The target was an aminoglycoside phosphotransferase from actinomycetes, a member of an enzyme family that inactivates antibiotics by phosphorylating them.

Target sequence: MAAAGALLRAMHDATRGSELAGCSPVVCHHDAAPNNAVFVDGLPTAWIDFDTAAPGSPLEDLGYAAWTWCIASKCTVPVERQAEQVKILADAYGVQGPERGAVVDAILERQARNARFWAELMASPDTAPAEPEVLASRIEWSRREFAFTASNRSVFEDALA

Starting minibinder, 63 residues: MPRLILIQFWIGDGQYQVEVPESTSDEEAKKIIKEFAIKELDVSEEEYKKKYEGNIEIQIINL

Here is the predicted structure of the unmutated complex.
């Protein structure tokens, strides 16, 4: 998880203060998940698929990365160990001060945003990128992950403290 | 104790994660994924092979 956090930080630092970031702190990837990274020897070395990249806050990308890299409701990994991976990712990114207290809320916001994104696509059948049952599964996944993270909030907050 | 790696996989209804020893062979990893997926999806082995086995997206992550 440290390599993913460092890679995200490097992307944000490269865009900080640029014209591409506009009035925002950085350019967010917005989809910085394992499936959008190039792996060498099991470690992420580059981000790919910038279709949803836009100016934004680092916390938007951190929330999505912490979720998609570290958190799963369906796993053999205890929640305490998932929370340790979130801490490792956040430490490697260099999350400091009050922003550490906002990471869990950023995770929850990205999970809720993802459910809303798929629900809006499902409601617009002429532009739907997939069959209704695939879209419904992504909505259900996002909501299930939100419920899991929320019910374990104190475990994640304690690891980040 | 051996180093662990993370296997992340997607089966259409969500993302799944399992931790395994770094020494885990590809064949053993496929067996672990199958056993975990069958349990979590609540499907038969026959249904897993028919509907899911060929459509799983897998990412291995060193911890």
């Amino acid at each position: 998880m440290a390599a993913a956090g460092a890679l995200l930080r490097a992307m944000h630092d490269a865009t900080r203060g640029s014209e591409l970031a506009g009035c925002s702190p950085v350019v967010c990837h917005h989809d910085a998940a394992p499936n959008n990274a190039v792996f060498v020897d099991g470690l992420p070395t580059a981000w790919i698929d910038f279709d949803t990249a836009a100016p934004g806050s680092p916390l938007e990308d951190l929330g999505y990365a912490a979720w998609t890299w570290c958190i799963a409701s369906k796993c053999t990994v205890p929640v305490e160990r998932q929370a340790e991976q979130v801490k490792i990712l956040a430490d490697a990114y260099g999350v400091q001060g009050p922003e550490r207290g906002a990471v869990v809320d950023a995770i929850l916001e990205r999970q809720a945003r993802n459910a809303r994104f798929w629900a809006e696509l499902m409601a617009s059948p002429d532009t739907a990128p997939a069959e209704p049952e695939v879209l419904a599964s992504r909505i259900e996944w996002s909501r299930r992950e939100f419920a899991f993270t929320a019910s374990n909030r104190s475990v994640f907050e304690d690891a980040l403290a | 104790m051996p180093r662990l790696i993370l296997i992340q996989f997607w089966i259409g209804d969500g993302q799944y994660q399992v931790e395994v020893p770094e020494s885990t062979s590809d064949e053993e990893a496929k067996k672990i994924i199958k056993e975990f997926a069958i349990k979590e999806l609540d499907v038969s082995e026959e249904e897993y092979k028919k509907k899911y086995e060929g459509n799983i997206e897998i990412q291995i992550i060193n911890l």

The site centred on a target loop running from Ile71 to Val77, flanked by helical residues including Trp69, Arg81, Trp141 and Arg144, with Pro34 and Phe39 nearby. All structures and outcomes here came from computer prediction, not from measurement. Every mutation was in the binder, and each variant was built on and compared with the current lead.

## Variant 1

We began with Tyr16Pro, Glu19Asp and Asn62Arg. On the target, Tyr16 had packed against Lys74, Glu19 had touched Val77 and paired with Arg81, and Asn62 had hydrogen-bonded to Asp41 and Gly42. Predicted binding was weaker, and the starting design stayed. No reliable pose emerged; proline may have disrupted the binder's second strand.

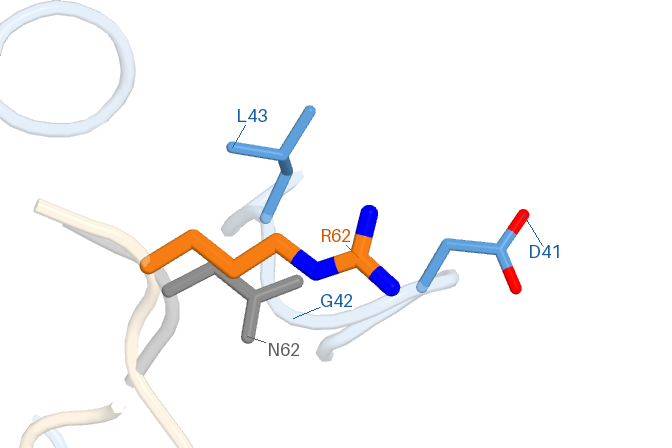
Asn62Arg near target Asp41, Gly42 and Leu43, with the old side chain gray, the new one orange and target residues blue. Here and below, any dashes link polar atoms that lie close in one sampled model; the discussion ignores those that don't recur across predictions.

## Variant 2

Next came Leu6Asn and Gln17Met. Leu6 had only grazed the target, while Gln17 lay against its Ala72 and made backbone hydrogen bonds with Lys74 and Thr76. Predicted affinity rose, making this the current lead. Met17 kept those contacts and added target Cys70, Ile71 and Cys75, suggesting that a flexible, nonpolar side chain suited this recess, though Asn6 may have contributed.

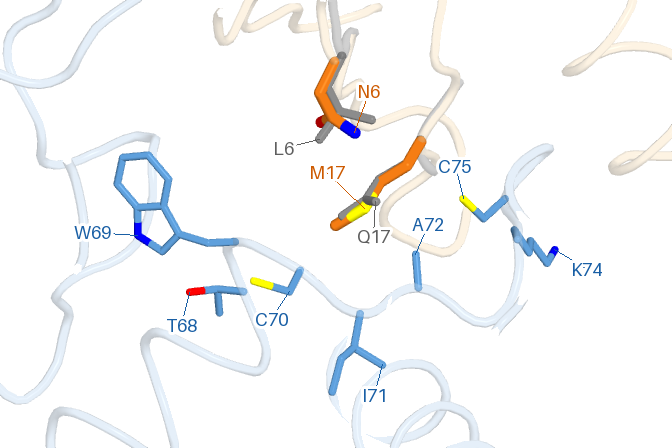
Gln17Met and Leu6Asn beside target Trp69, Cys70, Ile71, Ala72 and Cys75.

## Variant 3

This variant combined Glu40Ile, Gln59Arg and Ile61Ala. Glu40 had brushed target Lys74, Gln59 had rested on Phe39, and Ile61 on Pro34, Phe39 and Trp69. The calculation strongly disfavored it, and it was dropped. The pose was uncertain, but alanine probably left that hydrophobic patch poorly covered.

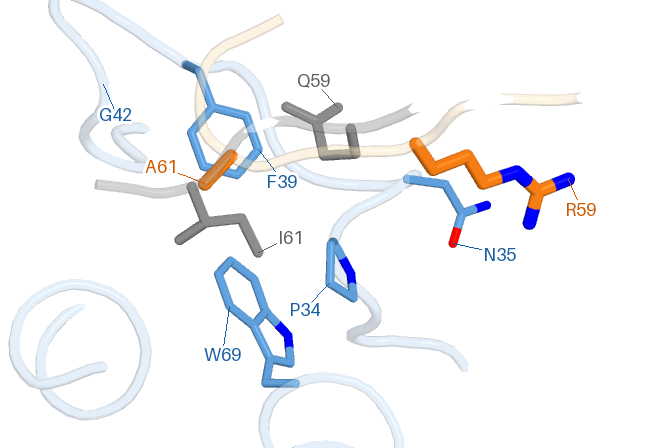
Ile61Ala and Gln59Arg by target Pro34, Phe39 and Trp69.

## Variant 4

Asp13Glu, Tyr16Phe and Gln59Thr changed residues that had contacted target Arg144, Lys74 and Phe39, respectively. Predicted binding was stronger, and all three were kept. Glu13 formed salt bridges with Lys74 and Arg144, plausibly through its longer reach. Phe16 still packed on Lys74, and Thr59 met Pro34 as well as Phe39. Their contributions could not be separated.

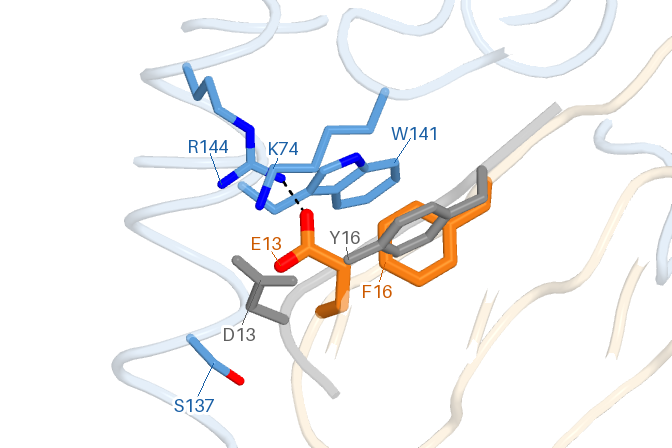
Asp13Glu and Tyr16Phe with target Lys74, Trp141 and Arg144.

## Variant 5

Ile11Leu came with Phe36Glu. Ile11 had leaned on target Val134, and Phe36, in the binder's helix, had covered Lys74, Cys75 and Thr76. Predicted affinity fell sharply, so the current lead stood. Leu11 barely reached Val134, and Glu36 made no stable contact. Losing the aromatic cover likely outweighed a new salt bridge from binder Glu40 to target Lys74.

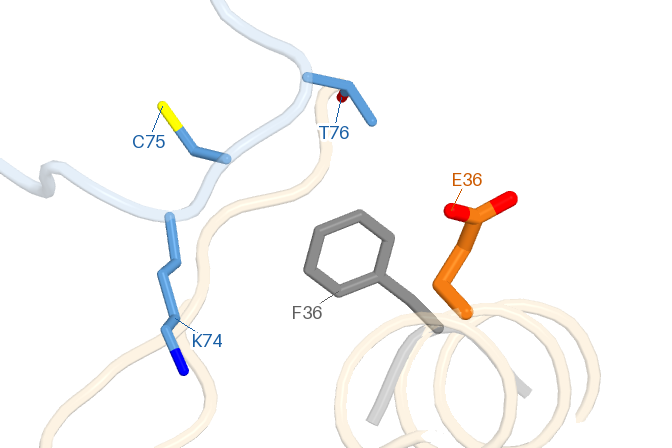
Phe36Glu facing target Lys74, Cys75 and Thr76.

## Variant 6

The mutations here were Trp10Phe and Phe16Asp. Trp10 had lightly touched target Val134 and Arg138, while Phe16 packed on Lys74. Binding was predicted to be much weaker, and neither was kept. No dependable pose appeared. Aspartate might seem a natural partner for lysine, but a ring against its hydrocarbon stem may have mattered more.

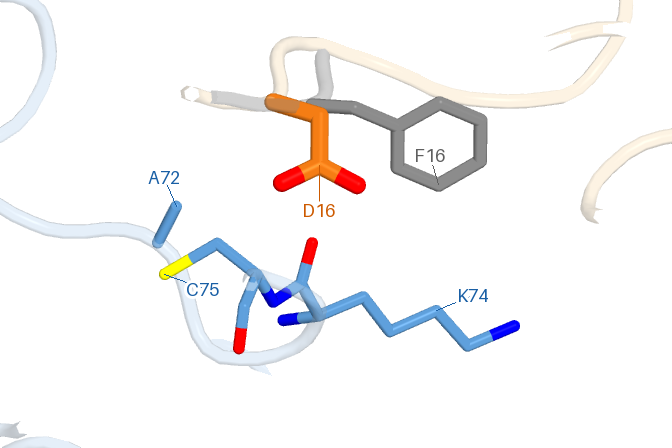
Phe16Asp near target Ala72, Lys74 and Cys75.

## Variant 7

Then came Glu19Ile, Glu57Met and Thr59Arg. Glu19 had contacted target Thr76, Val77 and Arg81, Glu57 had met Asn35, and Thr59 had packed on Pro34 and Phe39. The set was heavily disfavored by the calculation and discarded, with no trustworthy pose. Isoleucine could not preserve the Arg81 salt bridge, and arginine at 59 was again a suspect.

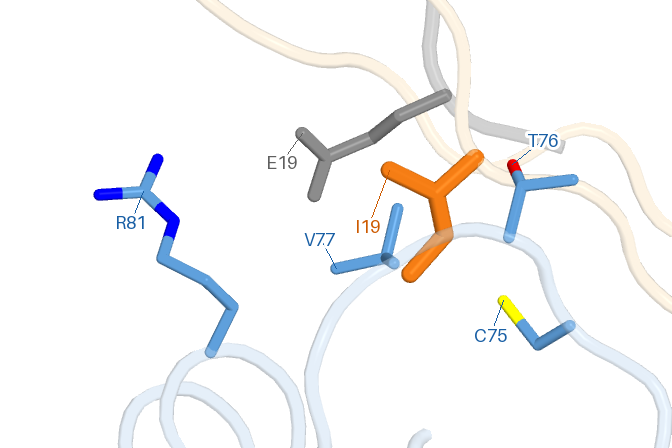
Glu19Ile next to target Thr76, Val77 and Arg81.

## Variant 8

Phe16Gln and Glu19Asp altered the binder's partners for target Lys74 and Arg81. Predicted affinity dropped steeply, leaving the current lead in place. The model found no convincing pose. Glutamine lacked the ring, and aspartate, although still negative, may have been too short to reach Arg81.

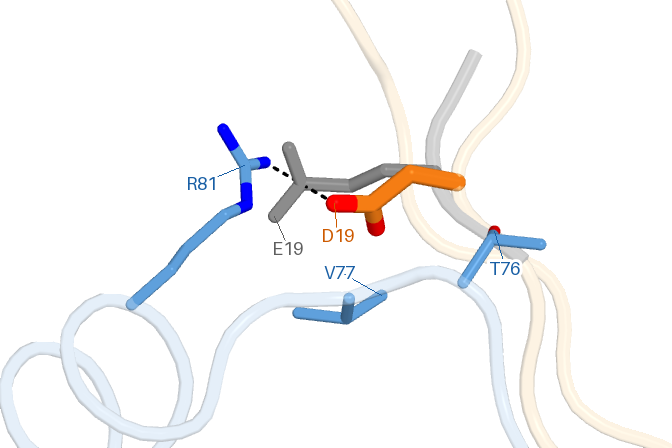
Glu19Asp with target Thr76, Val77 and Arg81.

## Variant 9

This variant carried Gly12Phe, Glu13Gln and Ile60Met. Gly12's backbone had hydrogen-bonded to target Ser137, Glu13 had paired with Lys74 and Arg144, and Ile60 had skimmed Phe39 and Gly42. Weaker binding was predicted, and it was set aside. Phe12 packed on Ser137 and Gln13 on Arg138 and Trp141, apparently too little to replace the lost hydrogen bond and salt bridges.

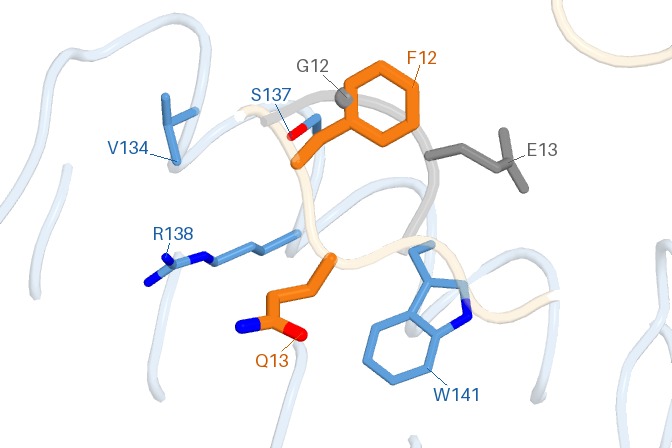
Glu13Gln and Gly12Phe near target Ser137, Arg138 and Trp141, with the old binder overlaid on the new pose.

## Variant 10

Gln8Asn, Ile11Leu and Ile56Val came together. Gln8 had packed on target Asn35 and Ile11 on Val134, while Ile56 had no lasting contact. Predicted affinity rose markedly, giving a new current lead. The mutated residues touched the target lightly or not at all, but binder Gly12 gained a backbone hydrogen bond with target Arg138, and binder Gln15 packed on Thr68. The binder's loop may have settled more closely. Leu11's presence here also pointed to Phe36Glu as the problem in variant 5.

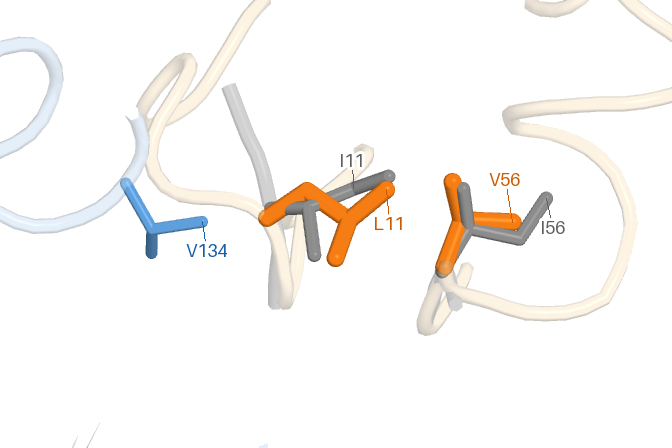
Ile11Leu and Ile56Val, shown with target Val134.

## Variant 11

Next were Leu4Ala, Asn8Asp and Leu63Glu. Leu4 had grazed target Met1, Trp69 and Val77, Asn8 had grazed Asn35, and Leu63 had packed on Met1 and Gln85. Predicted binding weakened greatly, and none was retained. Glu63 hydrogen-bonded to Met1 but lost Gln85. Binder Gly12 also lost its bond to target Arg138, and Met17 its contact with Trp69, suggesting a wider shift.

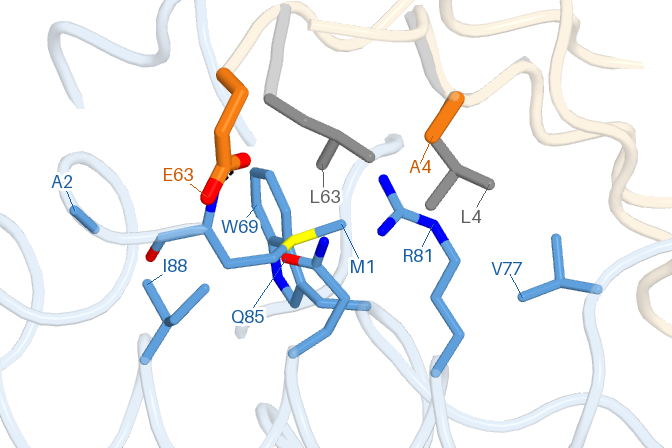
Leu63Glu and Leu4Ala among target Met1, Trp69, Val77 and Gln85.

## Variant 12

Leu4Val, Phe16Tyr and Phe36Lys changed one marginal contact and both rings resting on target Lys74. The calculation disfavored this by a wide margin, so it went no further. No pose was reliable. Since tyrosine at 16 had been accommodated earlier, the likelier cause was Lys36, a positive charge beside the target's lysine.

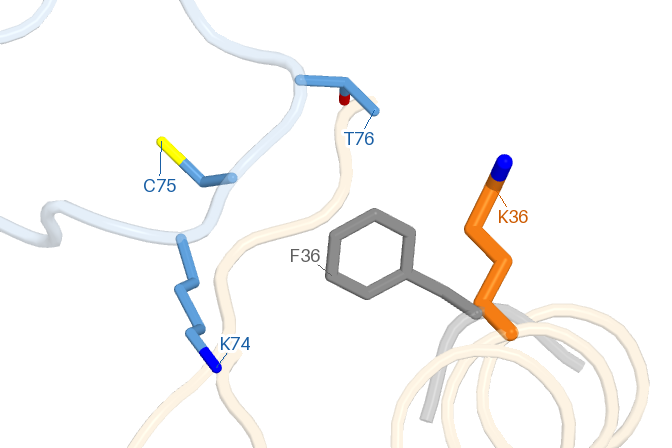
Phe36Lys opposite target Lys74, Cys75 and Thr76.

## Variant 13

Phe36Asp and Ile60Glu replaced the ring over target Lys74 to Thr76 and a light contact with Phe39 and Gly42. Predicted affinity was far lower, and the current lead remained. The pose was unresolved, but with either charge at 36 now faring poorly, lost nonpolar packing seemed the common cause.

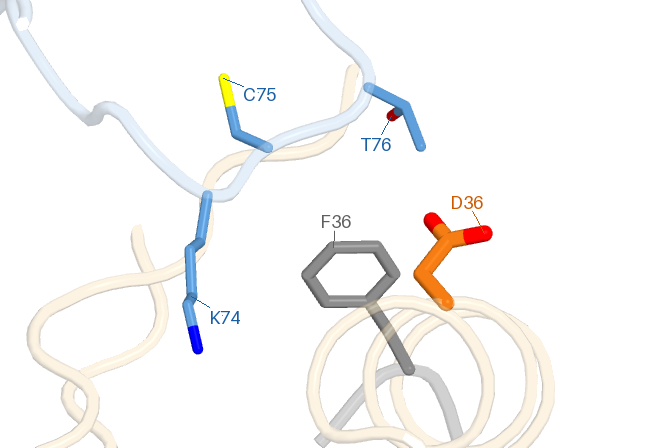
Phe36Asp beside target Lys74, Cys75 and Thr76.

## Variant 14

This variant introduced Met1Ser, Ile38Met and Glu57Thr. Of the old residues, only Glu57 had steadily touched the target, at Asn35. The calculation favored it, and it became the current lead. Thr57 still packed on Asn35 and the other two stayed clear, so the contacts did not explain the gain.

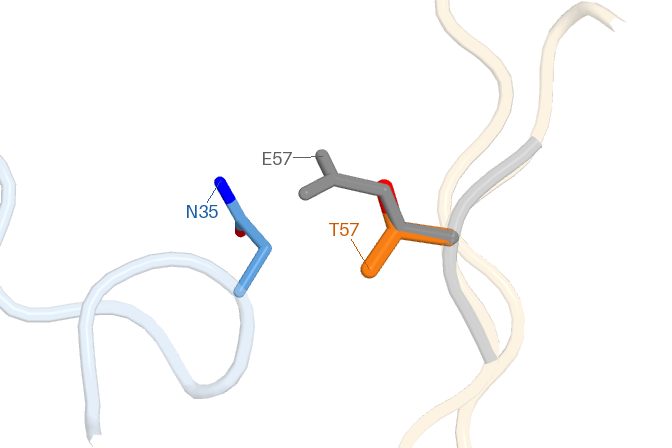
Glu57Thr against target Asn35.

## Variant 15

Gln15Ile, Met17Val and Phe36Ala came next. Gln15 had packed on target Thr68 and Trp141, Met17 on Trp69, Cys70, Ala72 and Cys75, and Phe36 on Lys74 to Thr76. Much weaker binding was predicted, and the variant was rejected. It had no credible pose; shrinking both 17 and 36 probably stripped packing from the target loop.

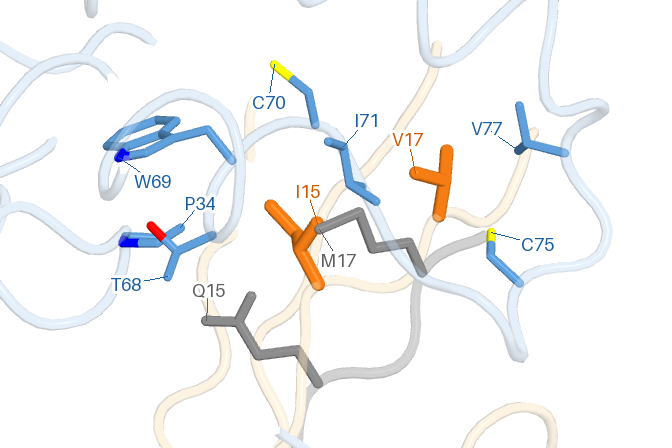
Met17Val and Gln15Ile near target Thr68, Trp69, Cys70 and Cys75.

## Variant 16

Gln15His and Thr59Phe altered contacts with target Thr68 and Trp141, and with Pro34 and Phe39. Predicted affinity fell substantially, and the current lead held. His15 hydrogen-bonded to Thr68's backbone and Phe59 added Asn35, but binder Trp10 and Gly12 both lost their bonds to target Arg138. The bulkier rings may have nudged the binder out of position.

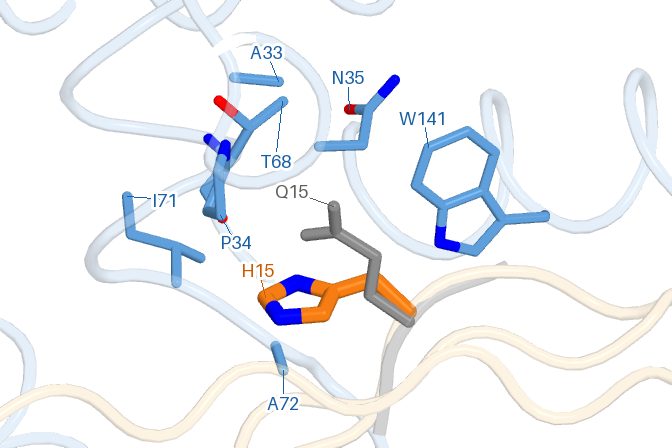
Gln15His among target Pro34, Thr68, Ala72 and Trp141.

## What the target wanted

The best design was variant 14, carrying the mutations of variants 2, 4, 10 and 14. Its modelled interface was confident, and its predicted binding was far stronger than at the start.

Final sequence: SPRLININFWLGEGQFMVEVPESTSDEEAKKIIKEFAMKELDVSEEEYKKKYEGNVTITIINL

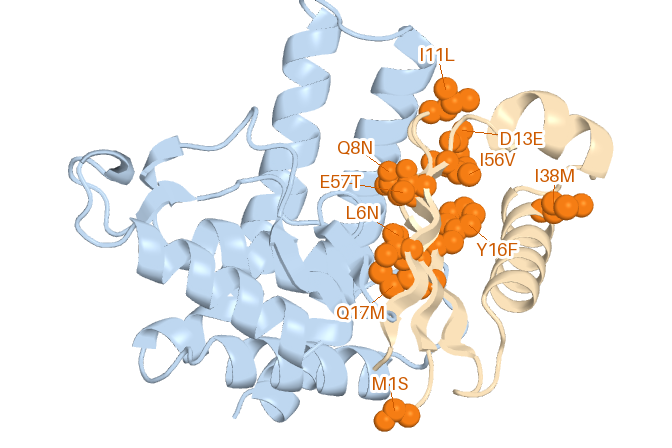
The final complex, with the target pale blue, the binder pale orange and side chains changed from the start as orange spheres.

Mutations always came in groups, so these preferences are inferences. The predictions favored a binder strand paired with the backbone of target Lys74 and Thr76, with a long nonpolar side chain at 17 and phenylalanines at 16 and 36 covering that loop. They favored glutamate at 19 for target Arg81 and at 13 near Arg144, although Glu13's salt bridges were absent from the final model.

On either side, they favored Gly12 bonded to the backbone of target Arg138, Gln15 against Thr68 and Trp141, and a compact Thr59 and hydrophobic Ile61 over Pro34 and Phe39. They argued against charged or tiny residues at 36, proline or small polar residues at 16, a shortened or uncharged 19, and bulk at 59.